Client: The target is an O-acetyl-ADP-ribose deacetylase from Actinomycetes, with this sequence: MMEIELVQGDITAVRVDAIVNAANSSLLGGGGVDGAIHRRGGSAILAECRALRASRYGRGLPTGQAVATTAGNLPASWVVHTVGPVWSASEDRSSLLRDCYANSLRVADELGATSVAFPLISAGIYRWPVEDAVRQALAVLTAARPTTVTRARLVLFDATTHATAVGVRERLRDDRPTIGDGESDGESDGSGRPA

The starting minibinder is: SLEELFEKEFKKLDELMKKFKKMSKEEALKELIDFMEDFEEEFDVFLFDKKEAEKMVKDGNFSVDDLAKEIKNIMKNFKKEELEELKK

Predicted starting complex, target first:
Amino acid sequence: MMEIELVQGDITAVRVDAIVNAANSSLLGGGGVDGAIHRRGGSAILAECRALRASRYGRGLPTGQAVATTAGNLPASWVVHTVGPVWSASEDRSSLLRDCYANSLRVADELGATSVAFPLISAGIYRWPVEDAVRQALAVLTAARPTTVTRARLVLFDATTHATAVGVRERLRDDRPTIGDGESDGESDGSGRPA
Amino acid sequence: SLEELFEKEFKKLDELMKKFKKMSKEEALKELIDFMEDFEEEFDVFLFDKKEAEKMVKDGNFSVDDLAKEIKNIMKNFKKEELEELKK
């Protein structure tokens, strides 16, 4: 069973096997976490991104998908780039956001990673509401059963966002059957299941 | 020089972005897409899917100005790589 940790910090400094990047579809770098990853990781990351753009991803990385490169100078073996959806009040794009976590974890697992760090995908300049972004991340990560990954870290930039994430986790635990109590059935939870 | 060509494009984008406040969302997006297409043709590069760009700004929470800032970052990294290729 994969361990899930909520940490406050700079994802580019986290020591893990794979760091997940909130990329844009161009794979050529952007602002936010993406900019920080390229600045700290150095030119090798962008060079591999360009190679992907010259071959498999000539029209960019589609929303929800994930692909790995070297981590360059980052304290990791790989960067896993994924493209989150922009938040919309009129269209439910949550399945694409969940795909980001699922596909990034799958890619890291296939590479043989034992630890993975995730940013809060789409919650920065893509405007996804923080509470829901955490809910979507935790929904995927708690249900995941990877082969080699044993630790996932959800890295939150500041104390406010970290506190929000802790609160969301506590509410999700309250709304679901406990693992020890509910291994047979989930009838005891009595509430709806947020996604 | 190649550097001068890139600086001209950055200046064009900056001037366009100053005008966004006086445009509708649809007008601003059209102008940004036109800029991107011209850049892509001049430098023989594919920067960003235009249908994806339209989808991203549709509801207004992620603005055309936000998209333009992201495009500028992409252009900066593309410039960096193109200048490095000239050294080879």

How does it sit?

Consultant: Its fourth helix runs along the target's Asn24, Leu28, Gly30, Leu46 and Arg50. The binder's Met56 and Phe62 rest against the target's Val86 and Tyr126, while a binder loop brings Phe46 to the target's Arg53 and Arg59. Salt bridges link the binder's Asp66 and Glu82 to the target's Arg127 and Arg50, respectively. All structures and outcomes here are computer predictions, not laboratory measurements.

Client: Does F78L do anything to binding at all?

Consultant: Yes, it is predicted to strengthen it greatly, and this candidate becomes the running best. In the fourth helix, leucine lies against the target's Arg50, as phenylalanine does. Elsewhere, the binder's Leu47 gains a backbone hydrogen bond to the target's Arg53, and its Phe48 meets the target's Ser26. The binder's Asp59 trades a hydrogen bond with the target's Ser90 for a salt bridge with Arg93. The smaller side chain may let the whole binder settle better.

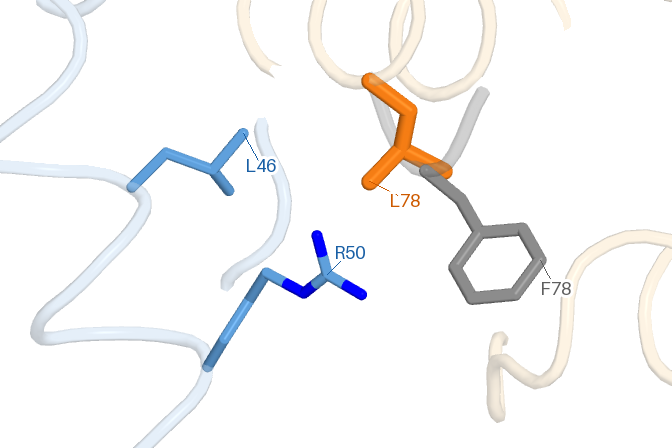
F78L beside the target's Leu46 and Arg50, with the old side chain gray, the new one orange and target residues blue. These views use one predicted model apiece and draw its polar contacts as dashes; the text counts only contacts that most of the models share.

Client: Imagine a version that differs from the running best only by F46P. How would its affinity compare?

Consultant: Its predicted affinity is higher, so the running best now carries F78L and F46P. At this loop position, phenylalanine's backbone hydrogen bond to the target's Arg53 gives way to proline resting against that arginine. The binder's Glu81 also picks up the target's Ser43. Proline restricts the backbone, which may steady the loop in a useful shape.

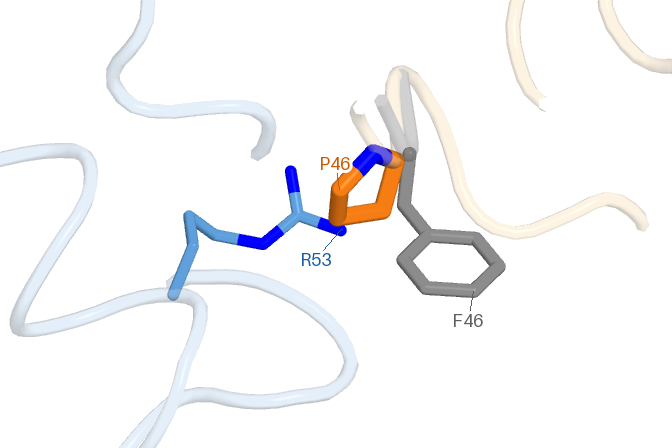
F46P beside the target's Arg53.

Client: Claim: the N73K candidate binds better than the running best. Agree or disagree?

Consultant: Disagree; it is modelled as about equal and is not kept. Both side chains lie against the target's Gly30 from the fourth helix, and the added charge finds no partner. The binder's Asn61 loses its backbone hydrogen bond to the target's Arg127, at little apparent cost.

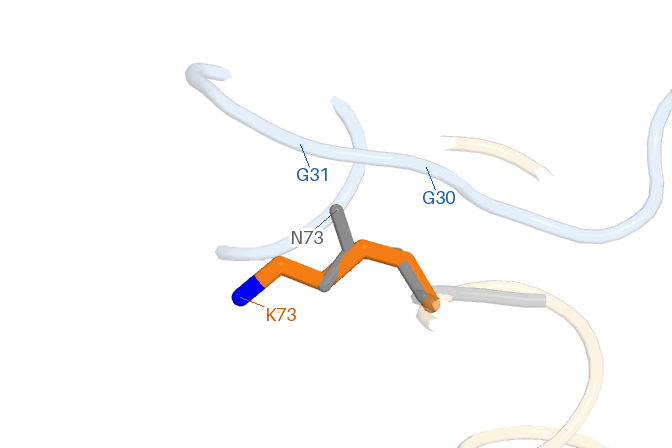
N73K beside the target's Gly30 and Gly31.

Client: Is L47I expected to enhance or reduce affinity?

Consultant: It is expected to do neither, so leucine stays. This loop residue bonds to the target's Arg53 through its backbone, and isoleucine preserves that along with similar hydrophobic bulk. The binder's neighbouring Pro46 does slip off the arginine.

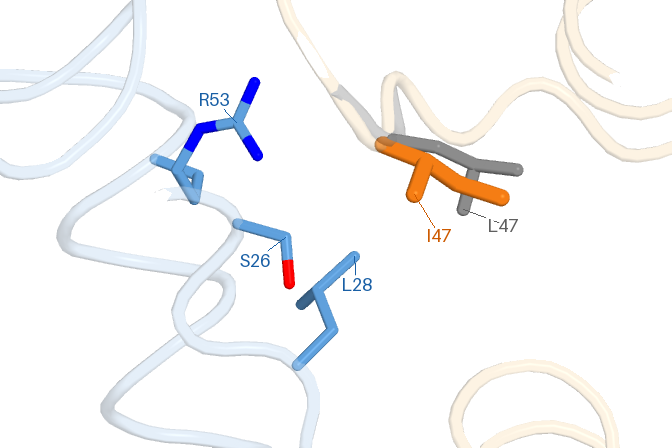
L47I with the target's Ser26, Leu28 and Arg53.

Client: Is E81Y a gain or a loss for binding, in your view?

Consultant: Seemingly a wash in the prediction, and it is not adopted. The binder's Glu81, in the fourth helix, touches the target's Ser43 and Leu46 and forms a salt bridge with Arg50. Tyrosine gives up the bridge but lies against all three, plus Ala47, so broader packing may offset the lost charge pair. The binder's Lys80 also loses its hydrogen bond to the backbone of the target's Arg39.

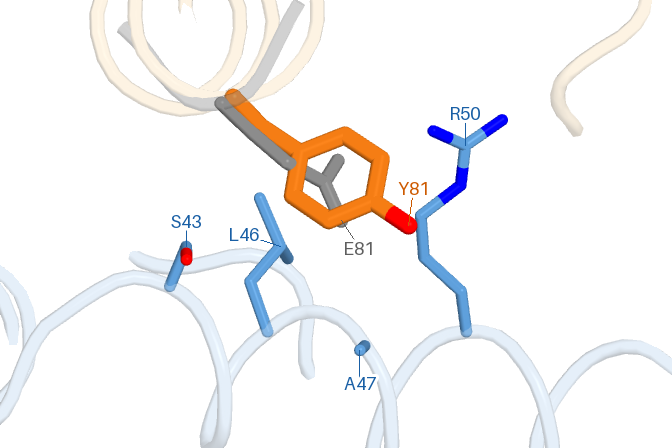
E81Y with the target's Ser43, Leu46, Ala47 and Arg50.

Client: Does N77L make any difference to binding?

Consultant: Not really; it is computed to be neutral, and the running best stands. From the fourth helix, asparagine hydrogen-bonds to the target's His38 and Leu28 backbone while touching His38 and Leu46. Leucine keeps only the packing, and the binder's Leu78 and Glu81 lose their contacts with the target's Arg50. The contacts don't explain why these losses cost so little.

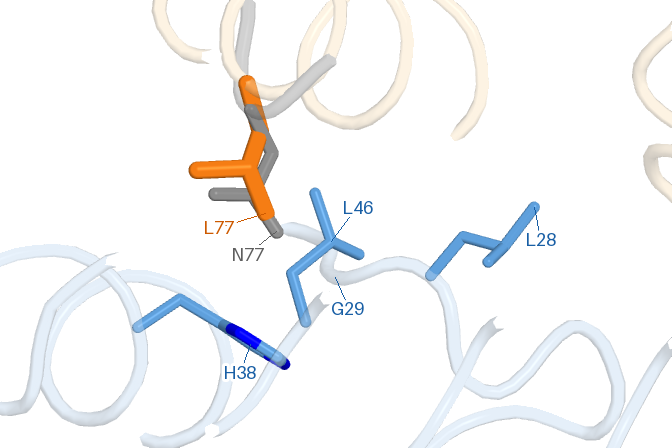
N77L with the target's Leu28, Gly29, His38 and Leu46.

Client: Suppose the only change is K80Q. How does affinity compare?

Consultant: Predicted affinity is roughly unchanged, so lysine remains. The binder's Lys80 reaches from the fourth helix to the backbone of the target's Arg39, whereas glutamine makes no lasting contact. A hydrogen bond from such a long, flexible side chain is probably worth little here.

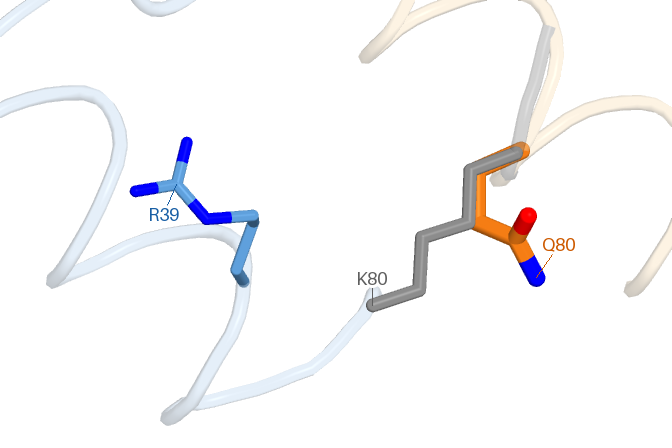
K80Q near the target's Arg39.

Client: Would you agree that V45A makes a better binder than the running best?

Consultant: No, the two are predicted to be about equal, and valine is retained. The binder's Val45 only grazes the target's Leu28 and Arg50 from its loop, and alanine falls short of both. There seems to be little packing to lose.

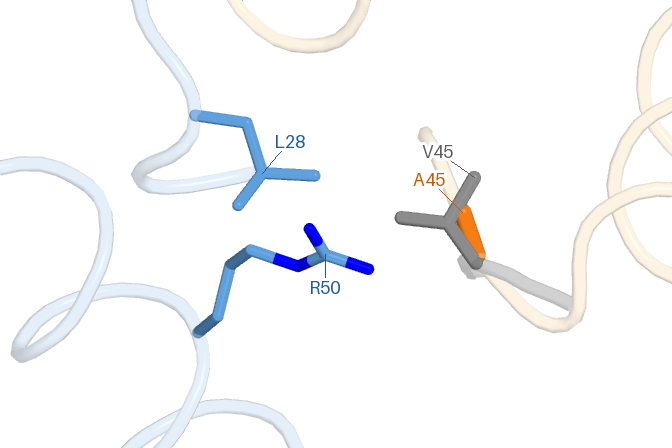
V45A near the target's Leu28 and Arg50.

Client: Should L47A enhance or reduce affinity?

Consultant: It is expected to reduce it sharply, and the candidate is dropped. Leucine's backbone bonds to the target's Arg53, but with alanine the binder cannot be placed reliably at all. Alanine has the same backbone, so that bond alone is no explanation. Since isoleucine is tolerated, hydrophobic bulk may be what holds this loop in shape.

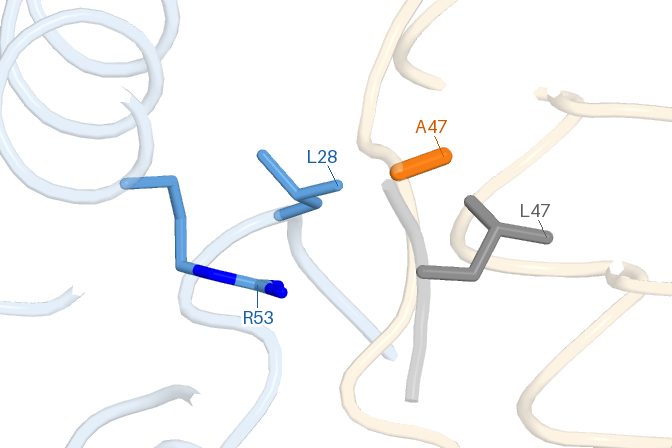
L47A laid onto the earlier design's pose, with the target's Leu28 and Arg53.

Client: Do you see E84D as a gain or a loss?

Consultant: Neither, going by the prediction, so glutamate stays. Late in the fourth helix, the binder's Glu84 hydrogen-bonds to the target's Ser43. Aspartate, one carbon shorter, has no stable contact, which suggests that this outlying bond is dispensable.

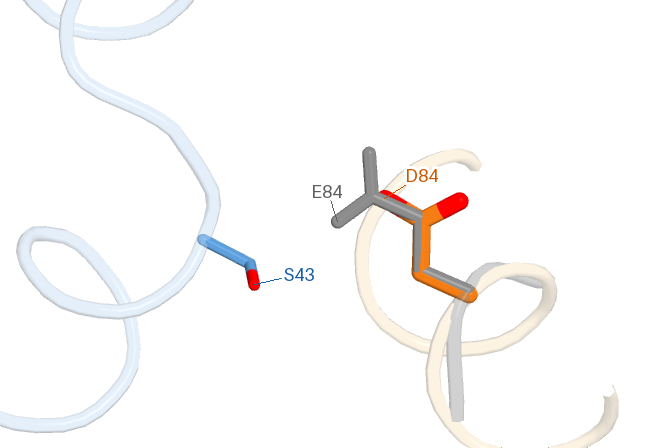
E84D near the target's Ser43.

Client: Does K51Q affect binding at all?

Consultant: Not really; the modelled effect is neutral, and it is not carried forward. Neither lysine nor glutamine at this third-helix position engages the target consistently, so removing the charge breaks no pairing across the interface.

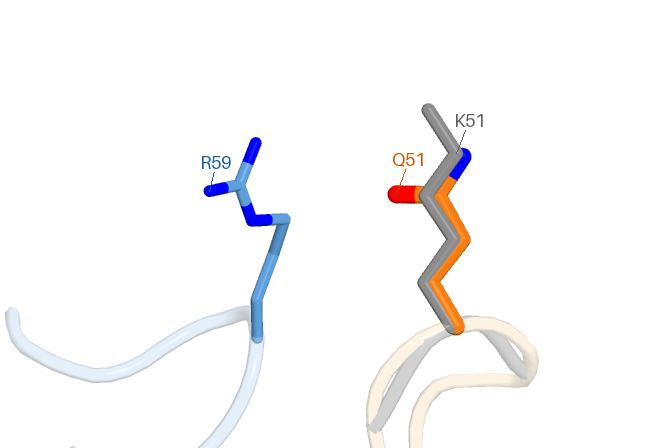
K51Q shown with the target's Arg59.

Client: Picture the running best with just E81R. What happens to affinity?

Consultant: It comes out comparable in the prediction, and the running best is unchanged. Arginine still touches the target's Ser43 and Leu46, but the salt bridge to Arg50 is replaced by two positive charges close together. That even a charge reversal is tolerated suggests the bridge matters little.

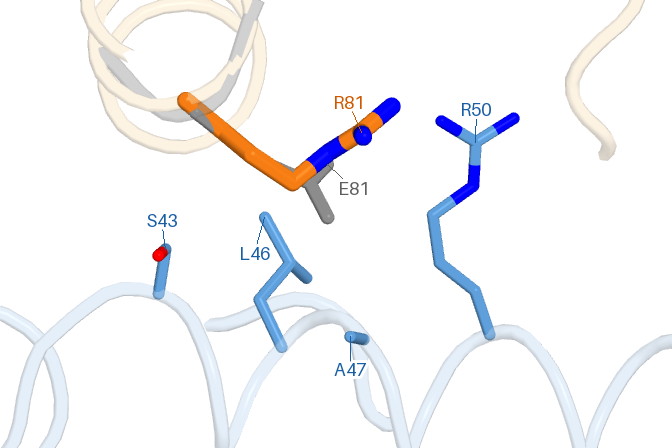
E81R with the target's Ser43, Leu46, Ala47 and Arg50.

Client: Claim: F48M improves on the running best. Agree or disagree?

Consultant: Disagree; it is predicted to bind far worse and is set aside. The binder's Phe48 sits in the loop against the target's Asn24 and Ser26, whereas the methionine candidate has no dependable bound arrangement. A flexible chain may be a poor substitute for a flat, rigid ring against this target loop.

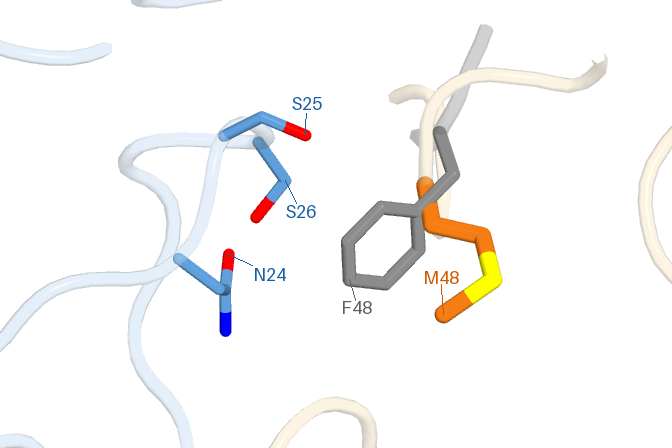
F48M laid onto the earlier design's pose, with the target's Asn24, Ser25 and Ser26.

Client: Is F48W likely to enhance affinity or reduce it?

Consultant: Neither is expected, so phenylalanine stays. Tryptophan keeps the contact with the target's Asn24 and exchanges packing on Ser26 for a hydrogen bond to Ser25. The binder's Asp59 and Glu70 lose hydrogen bonds to the target's Ser88 and Asn24, respectively. Taken with the methionine result, this suggests that an aromatic ring is what counts.

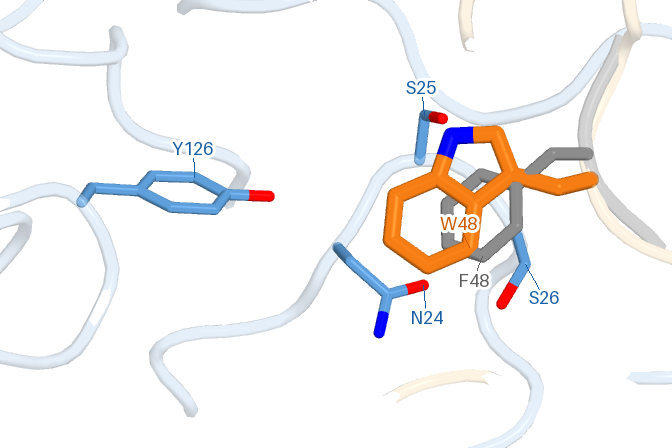
F48W with the target's Asn24, Ser25, Ser26 and Tyr126.

Client: Would you call E81F a gain or a loss?

Consultant: Seemingly neither, as modelled, and it is not kept. Phenylalanine covers the target's Ser43, Leu46 and Ala47 without glutamate's bridge to Arg50. Every residue tried here touches the target's Ser43 and Leu46, which may be all this position needs.

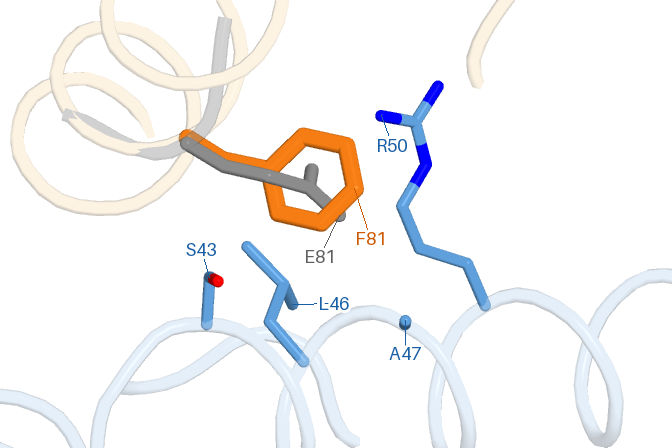
E81F with the target's Ser43, Leu46, Ala47 and Arg50.

Client: Which design is best overall?

Consultant: The one carrying the mutations F78L and F46P, which has a confidently modelled interface and is predicted to bind far better than the start: SLEELFEKEFKKLDELMKKFKKMSKEEALKELIDFMEDFEEEFDVPLFDKKEAEKMVKDGNFSVDDLAKEIKNIMKNLKKEELEELKK

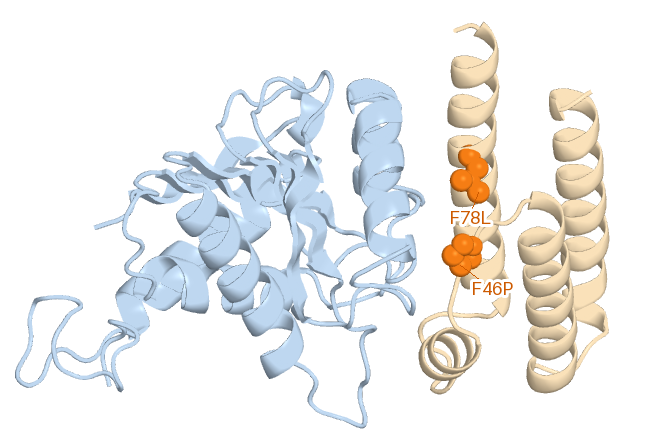
The whole final complex, with the target pale blue, the binder pale orange and the side chains that differ from the start as orange spheres.

Client: What does this target want from a binder?

Consultant: The predictions favor leucine over phenylalanine at binder position 78, against the target's Arg50, and a well-supported binder loop. That means proline at 46, against the target's Arg53; a bulky hydrophobic residue, leucine or isoleucine, at 47; and an aromatic ring at 48, against the target's Asn24.

The binder's Met56, Asn61 and Phe62 cover the target's Val86, Trp87, Ile125 and Tyr126. Its Asp49, Asp59, Asp66 and Glu82 pair with the target's Arg59, Arg93, Arg127 and Arg50, respectively, and its Glu70 and Ile74 meet the target's Asn24 and Leu28. None of these is mutated, so their individual importance is untested.

Binder positions 45, 51, 73, 77, 80, 81 and 84 accept the substitutions tried without predicted gain. The changes the predictions warn against are shrinking the binder's Leu47 to alanine and swapping the ring of its Phe48 for methionine.